Researcher: This site on a bacterial AAA family ATPase sets leucines and a valine among charged and polar side chains. A binder has to cover the greasy groups without stranding charges away from water. How does a nanobody manage that?

The target sequence is: MTTSKNLVVGLVGVCTSGKTTLGTRLKAQGYHVRHIAQEHSFVKDMWQRIAKPDMLIFLDVSYEVSKQRRSMDWTQADYNEQQRRLMHAREHADLHIQTDLLNAEEVEAQALAFLKKAGSETE

The starting nanobody is: QLQLVESGGGLVQAGGSLRLSCTASGSVRRMGWFRQGPGKEREFVAYIKWSDGTTYYADSVKGRFTISRDNAKNTLYLQMNSLKSEDTAVYYCAAVAPEPKGYLVWGKGTRVTVSS

Co-folded model of the target and the binder:
Amino acid sequence: MTTSKNLVVGLVGVCTSGKTTLGTRLKAQGYHVRHIAQEHSFVKDMWQRIAKPDMLIFLDVSYEVSKQRRSMDWTQADYNEQQRRLMHAREHADLHIQTDLLNAEEVEAQALAFLKKAGSETE
Amino acid sequence: QLQLVESGGGLVQAGGSLRLSCTASGSVRRMGWFRQGPGKEREFVAYIKWSDGTTYYADSVKGRFTISRDNAKNTLYLQMNSLKSEDTAVYYCAAVAPEPKGYLVWGKGTRVTVSS
Repeated sequence: MTTSKNLVVGLVGVCTSGKTTLGTRLKAQGYHVRHIAQEHSFVKDMWQRIAKPDMLIFLDVSYEVSKQRRSMDWTQADYNEQQRRLMHAREHADLHIQTDLLNAEEVEAQALAFLKKAGSETE
Repeated sequence: QLQLVESGGGLVQAGGSLRLSCTASGSVRRMGWFRQGPGKEREFVAYIKWSDGTTYYADSVKGRFTISRDNAKNTLYLQMNSLKSEDTAVYYCAAVAPEPKGYLVWGKGTRVTVSS
């Protein structure tokens, strides 16, 4: 069953949250995806001003799990600062996925279920 | 729908021990514990892969907390020893169900209060 794939999907989250992997997977499914480097921005709502996605998905991960995923040079302070820069996006996200216990396929499945439902509800 | 029921929370003195339980109503792939202290964000505590028992712990609890499972009872445990006031939190059980894929289920939480 084909859903609306004309929606621009924005992805935000800290480094190691899986944004790039999910973005690649969603693009393979025909969705329009914008990778948004909000975690590196001093402008709290850059995602909204610049990327202007139709749907915003926030990929979240705890520091401890993010540390396991990252090889080197990832401190609590680095993580906390990225999360601080993401506060506005977190508050406005249409979907929040806690990735701690999920693999890439499972994160994709959750995102797809949401996007299919969102397309249906806009009718 | 997969449901999780936590128990075992309570009031305990610093240096004491407490054991939390979480029973799942159906099949799970992975389970873990998270906690949320007063005025804090929810943080990871520990998880276990259901298939092989592989565990992972937050640095703040290593050596003090032990996660374990009982496959026959479909129950997750968290043994908490040498408790500190900073361990005061609502403890949440979380599980990944096999269906629907990617579905994460949360329990309602059990409160742990560590008094000095």

Modeller: All structures and binding changes here come from computation, with no laboratory measurement. Numbering runs sequentially along each chain, not by an antibody scheme. The site includes a target loop carrying Leu101 and Leu102, a helix bearing Glu64, Val65 and Gln68, and another bearing Glu105, Glu106, Ala109 and Gln110.

Researcher: The binder's Gly102 grazes target Leu102, Glu106 and Gln110. Is glycine 102 to histidine an improvement over the starting design?

Modeller: No, it is a predicted step backward. The variant has no reliable pose. A ring may be too bulky where glycine lies so near the target.

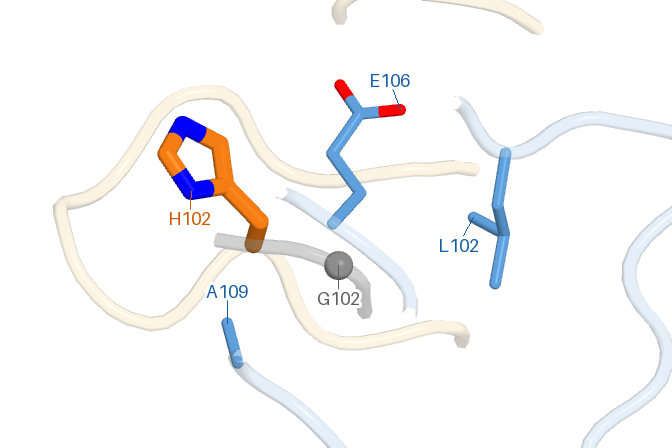
Glycine 102 to histidine, with the old residue gray, the new one orange, and target Leu102, Glu106 and Ala109 blue. Dashes in these pictures mark polar contacts in a single prediction; the description keeps to bonds found in a majority of the models.

Researcher: The binder's Val96 rests against target Leu101 and Leu102. How do you rate valine 96 to methionine?

Modeller: Most likely harmful, by the prediction. No convincing complex emerges. Both residues are hydrophobic, so valine's compact shape may be what suits these leucines.

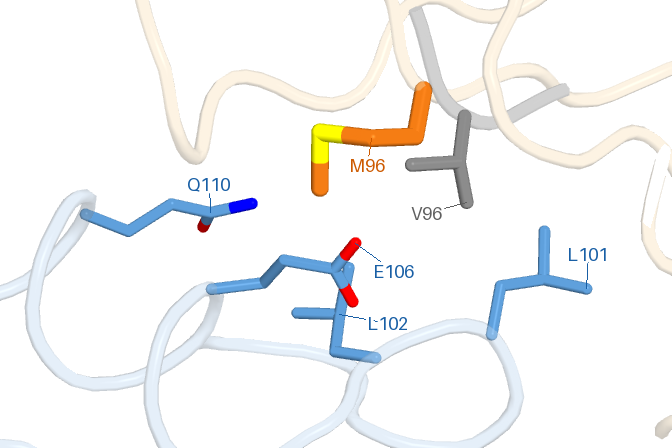
Valine 96 to methionine, with target Leu101, Leu102, Glu106 and Gln110.

Researcher: The binder's Ala94 just reaches target Leu101. Does alanine 94 to glycine make a stronger binder?

Modeller: No, it is predicted to be weaker, and its placement is uncertain. Removing the methyl group may leave a cavity or loosen the binder's backbone.

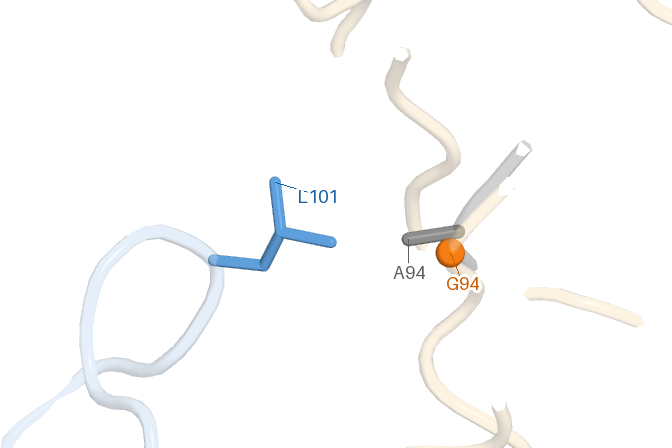
Alanine 94 to glycine, with target Leu101.

Researcher: The binder's Arg30 hydrogen-bonds to the backbone of target Leu101 and forms a salt bridge with Glu106. How does arginine 30 to histidine rank against the current lead?

Modeller: The lead is predicted to bind more strongly. The variant cannot be placed with confidence. Histidine, shorter and mostly neutral, may give up arginine's polar bonds without offering enough in return.

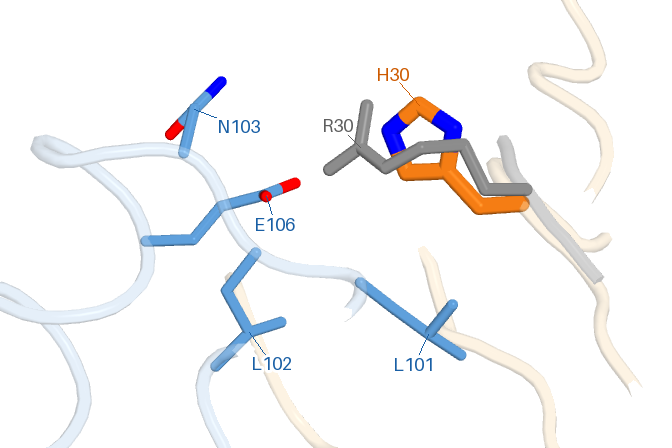
Arginine 30 to histidine, with target Leu101, Leu102, Asn103 and Glu106.

Researcher: Does glycine 102 to tryptophan, at that light contact with target Leu102, Glu106 and Gln110, strengthen, weaken or preserve binding?

Modeller: It weakens binding, by this estimate. There is no dependable pose to inspect, but as with histidine, lack of room is a plausible cause.

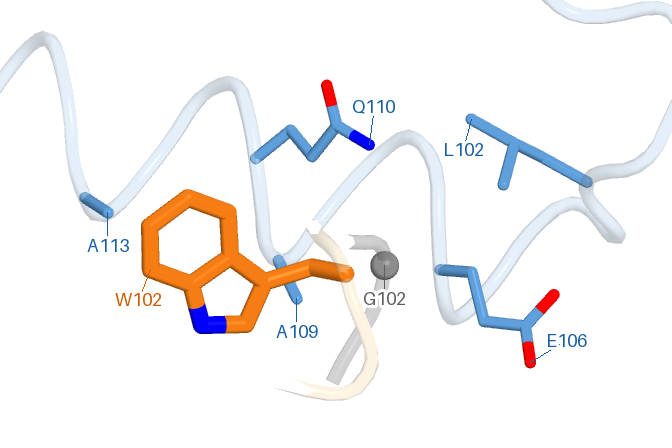
Glycine 102 to tryptophan, with target Leu102, Glu106, Ala109 and Gln110.

Researcher: The binder's Lys101 lies against target Glu105, Glu106 and Ala109, with a salt bridge to Glu105. Is lysine 101 to valine an improvement?

Modeller: No, it is predicted to be on par, so lysine stays. Valine touches only target Ala109. The salt bridge apparently adds little, perhaps because water competes for both charges.

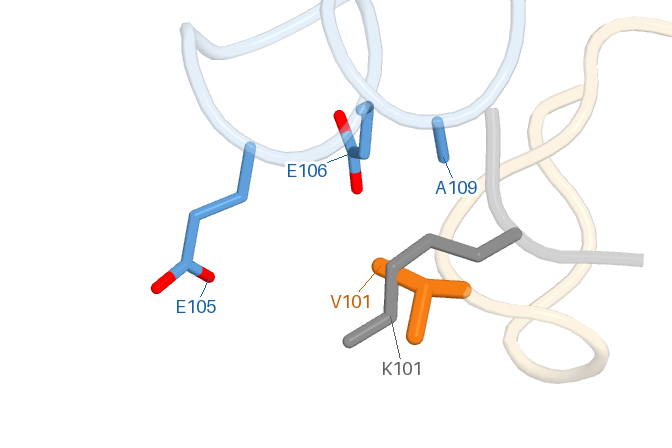
Lysine 101 to valine, with target Glu105, Glu106 and Ala109.

Researcher: The binder's Tyr56 leans on target Gln68. How would you rate tyrosine 56 to lysine?

Modeller: Most likely harmful, as modelled, with no trustworthy pose. A flexible, charged chain may be a poor substitute for the ring's broad face.

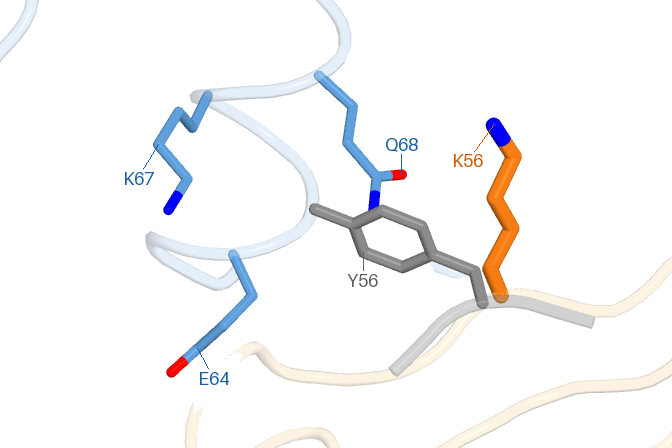
Tyrosine 56 to lysine, with target Glu64, Lys67 and Gln68.

Researcher: Arginine 30 to phenylalanine replaces the side chain that bonds to target Glu106 and the Leu101 backbone. Is this variant stronger?

Modeller: No, it is predicted to be equivalent, and is not kept. Phenylalanine sits against target Leu101, so nonpolar contact may offset the lost bonds. The binder also docks differently, which blurs the comparison.

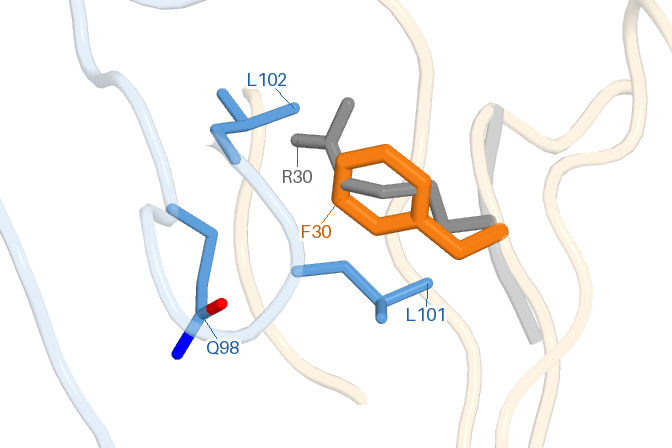
Arginine 30 to phenylalanine, with the old binder laid onto the new pose beside target Gln98, Leu101 and Leu102.

Researcher: The binder's Tyr103 has no consistent target contact. Which binds more strongly, the tyrosine 103 to leucine variant or the current lead?

Modeller: The variant appears far stronger in the prediction and becomes the current lead. Leu103 only brushes target Gln110, while the backbone of binder Lys101 gains a hydrogen bond to that glutamine. Leucine may help the binder's loop settle, though these contacts hardly explain so large a gain.

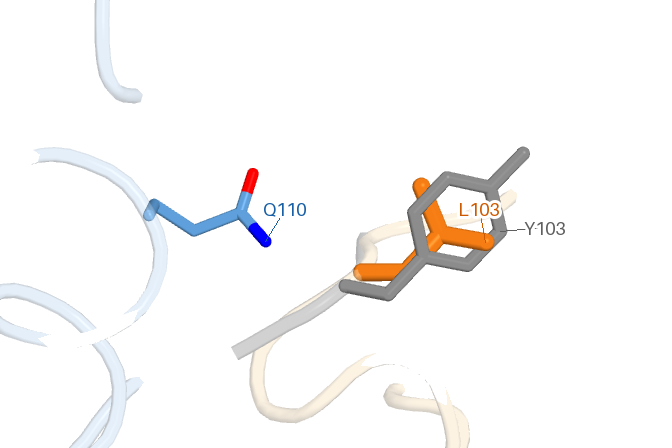
Tyrosine 103 to leucine, with target Gln110.

Researcher: The binder's Glu99 makes no lasting contact with the target. What is your estimate for glutamate 99 to leucine?

Modeller: It greatly weakens binding, by this estimate, and leaves the pose unresolved. The contacts do not explain why. Glutamate might support the loop's shape or favor its exposure to water.

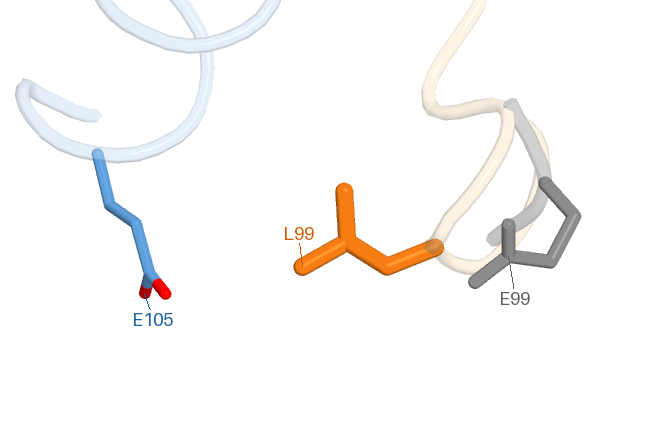
Glutamate 99 to leucine, laid onto the earlier design's pose, with target Glu105.

Researcher: The binder's Arg30 still bonds to target Glu106 and the Leu101 backbone. Is arginine 30 to isoleucine an improvement?

Modeller: Yes, a predicted improvement, and it joins Leu103 in the current lead. Ile30 nestles against target Leu101, whose backbone now bonds to binder Arg29. Binder Tyr47 gains packing and a hydrogen bond with target Gln68. The backbone bond from binder Lys101 to target Gln110 goes, as does binder Leu104's contact with target Gln98. Isoleucine plausibly adds a snug hydrophobic fit while its neighbor does the polar work.

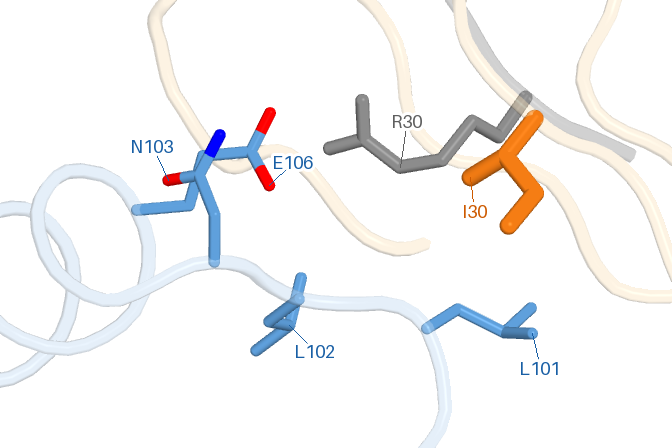
Arginine 30 to isoleucine, with target Leu101, Leu102, Asn103 and Glu106.

Researcher: The binder's Tyr47 now touches target Leu101 and Gln68, hydrogen-bonding to the latter. How do you rate tyrosine 47 to histidine?

Modeller: Most likely very harmful, as computed. Histidine keeps target Leu101 but loses Gln68, probably for lack of reach. Elsewhere, binder Lys101 parts from target Glu105 and Glu106, and binder Glu99 comes near the like charge of target Glu106.

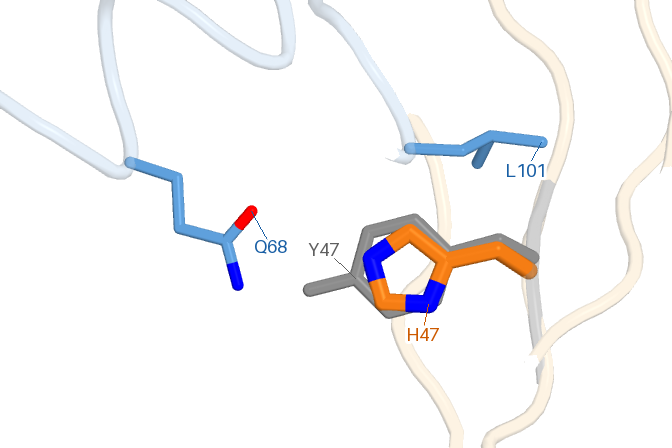
Tyrosine 47 to histidine, with target Gln68 and Leu101.

Researcher: Does tyrosine 47 to arginine, at the same contact with target Gln68 and Leu101, give a stronger binder?

Modeller: No, a far weaker one is predicted, without a credible docking. Arginine has length and hydrogen-bond donors, but its charge may be unwelcome beside the target's leucine.

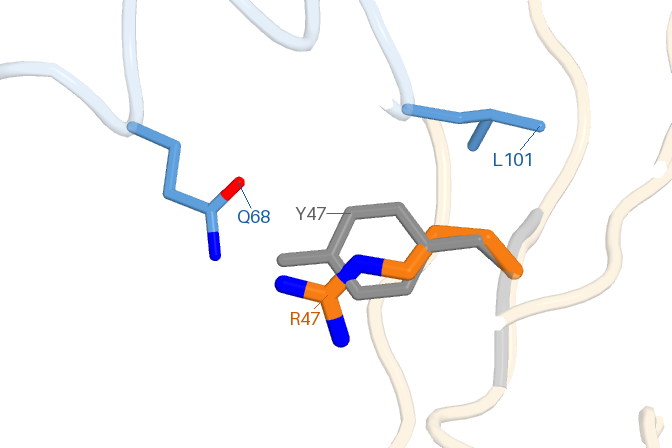
Tyrosine 47 to arginine, laid onto the earlier design's pose, with target Gln68 and Leu101.

Researcher: The binder's Ile30 presses against target Leu101. How does isoleucine 30 to tyrosine rank against the current lead?

Modeller: The lead is expected to bind far more strongly. The variant finds no settled position. Since phenylalanine here comes with a different pose, a large ring may not fit this arrangement, and burying a hydroxyl could add to the cost.

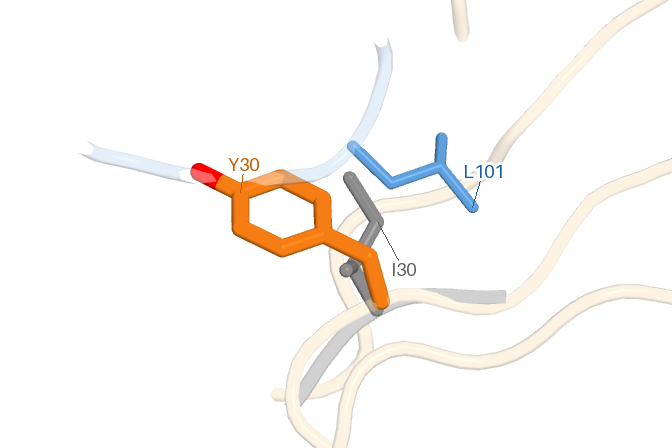
Isoleucine 30 to tyrosine, laid onto the earlier design's pose, with target Leu101.

Researcher: Tyrosine 47 to isoleucine replaces the ring spanning target Gln68 and Leu101. Does it strengthen, weaken or preserve binding?

Modeller: It weakens binding sharply, by this estimate, and the geometry is uncertain. A short, branched side chain without a hydroxyl presumably cannot link those two residues.

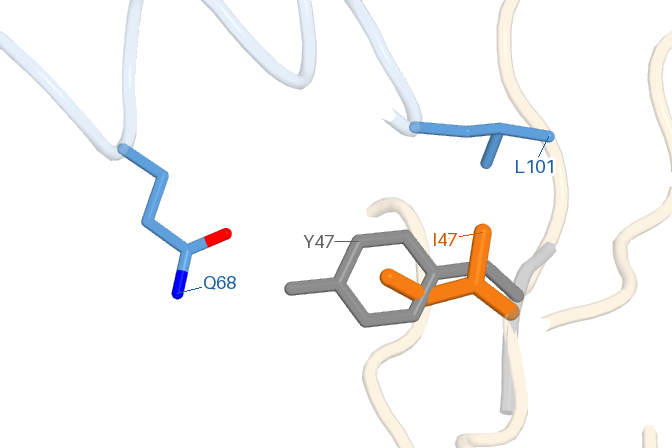
Tyrosine 47 to isoleucine, with target Gln68 and Leu101.

Researcher: In the current lead, Gly102 makes a backbone hydrogen bond to target Gln110. Is glycine 102 to asparagine an improvement?

Modeller: No, it is a large predicted step backward. Asparagine holds no stable target contact, and binder Lys101 loses target Glu105 and Glu106. The loop probably needs glycine's small size or backbone freedom, which would also fit histidine and tryptophan here.

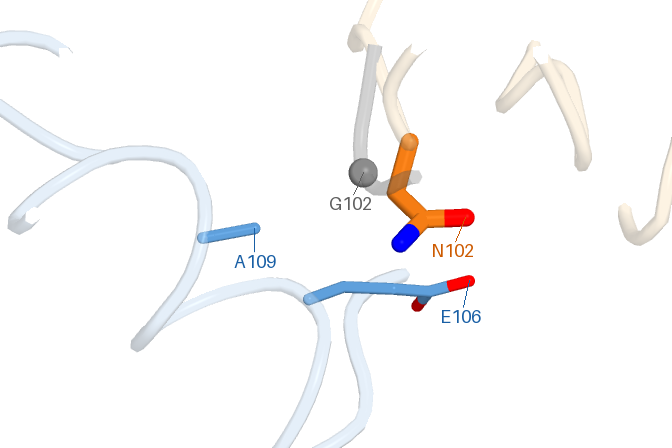
Glycine 102 to asparagine, with target Glu106 and Ala109.

Researcher: The binder's Thr54 has no regular partner on the target. How would you rate threonine 54 to serine?

Modeller: Most likely neutral, as modelled, so threonine stays. Serine has no partner either, and a methyl group away from the interface probably matters little.

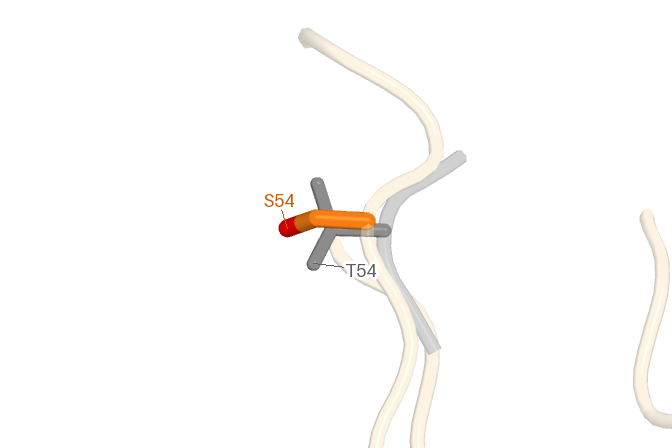
Threonine 54 to serine, with no target residue close enough to draw.

Researcher: Is the variant with tyrosine 47 to leucine, where the ring meets target Gln68 and Leu101, a stronger binder?

Modeller: No, it is predicted to be weaker, though the loss is smaller than with histidine, arginine or isoleucine. Leucine retains target Leu101 but loses Gln68, suggesting that hydrophobic packing does only part of tyrosine's job.

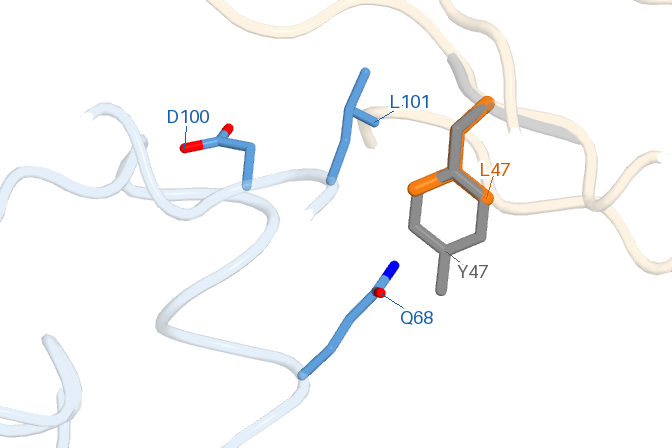
Tyrosine 47 to leucine, with target Gln68, Asp100 and Leu101.

Researcher: The binder's Lys101 lies along target Glu105, Glu106 and Ala109, pairing with Glu105's charge. How does lysine 101 to leucine rank against the current lead?

Modeller: The variant appears stronger in the prediction, and the mutation is kept. Leucine touches all three target residues without the salt bridge. It probably covers their nonpolar carbons better than the shorter valine, and costs less to take out of water than lysine.

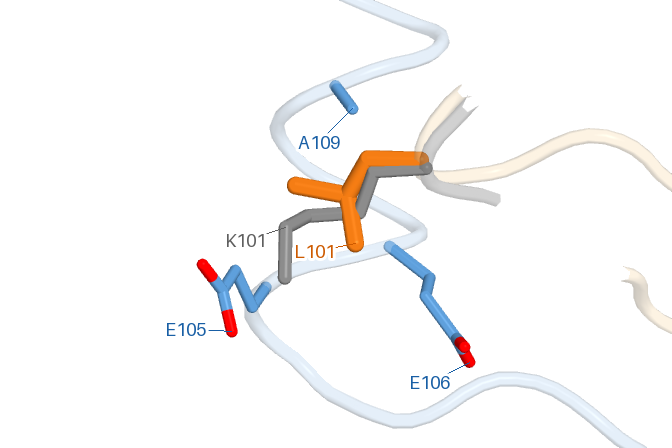
Lysine 101 to leucine, with target Glu105, Glu106 and Ala109.

Researcher: Which design ranks highest overall?

Modeller: The one combining tyrosine 103 to leucine, arginine 30 to isoleucine and lysine 101 to leucine. It is predicted to bind far better than the start, with a confidently modelled interface.

Its sequence is: QLQLVESGGGLVQAGGSLRLSCTASGSVRIMGWFRQGPGKEREFVAYIKWSDGTTYYADSVKGRFTISRDNAKNTLYLQMNSLKSEDTAVYYCAAVAPEPLGLLVWGKGTRVTVSS

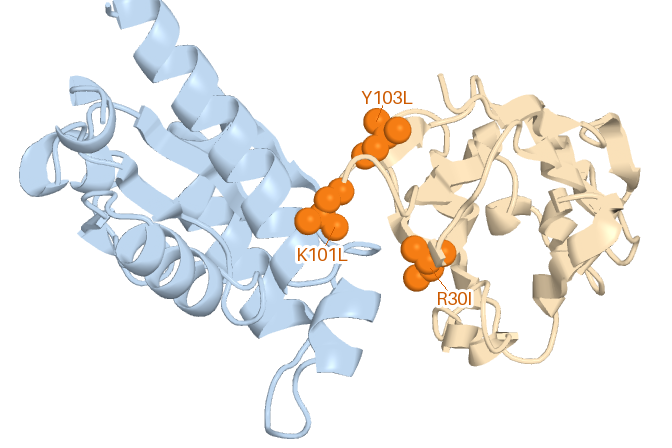
The whole final complex, with the target pale blue, the binder pale orange and side chains that differ from the start as orange spheres.

Researcher: What does this target want from a binder?

Modeller: The predictions favor a hydrophobic cradle for target Leu101, built from binder Ile30, Phe34, Tyr47 and Val96, with compact, branched side chains at 30 and 96. Binder Arg29 supplies the polar bonds to that leucine's backbone and to target Glu106.

Binder Phe44, Tyr56, Ala58 and Asp59 meet the target helix around Glu64, and Tyr47 links this patch to the cradle through target Gln68. Tyrosine's ring and hydroxyl are favored at both 47 and 56. The roles of binder positions 29, 34, 44, 58 and 59 rest on modelled contacts alone.

Along the other helix, the predictions favor leucines at binder 101 and 103, flanking a glycine whose backbone bonds to target Gln110. They disfavor replacing that glycine, putting histidine or tyrosine at binder 30, lengthening Val96, trimming Ala94 or swapping Glu99 for leucine. Even beside the target's glutamates, they can prefer a well-fitting nonpolar side chain to a salt bridge.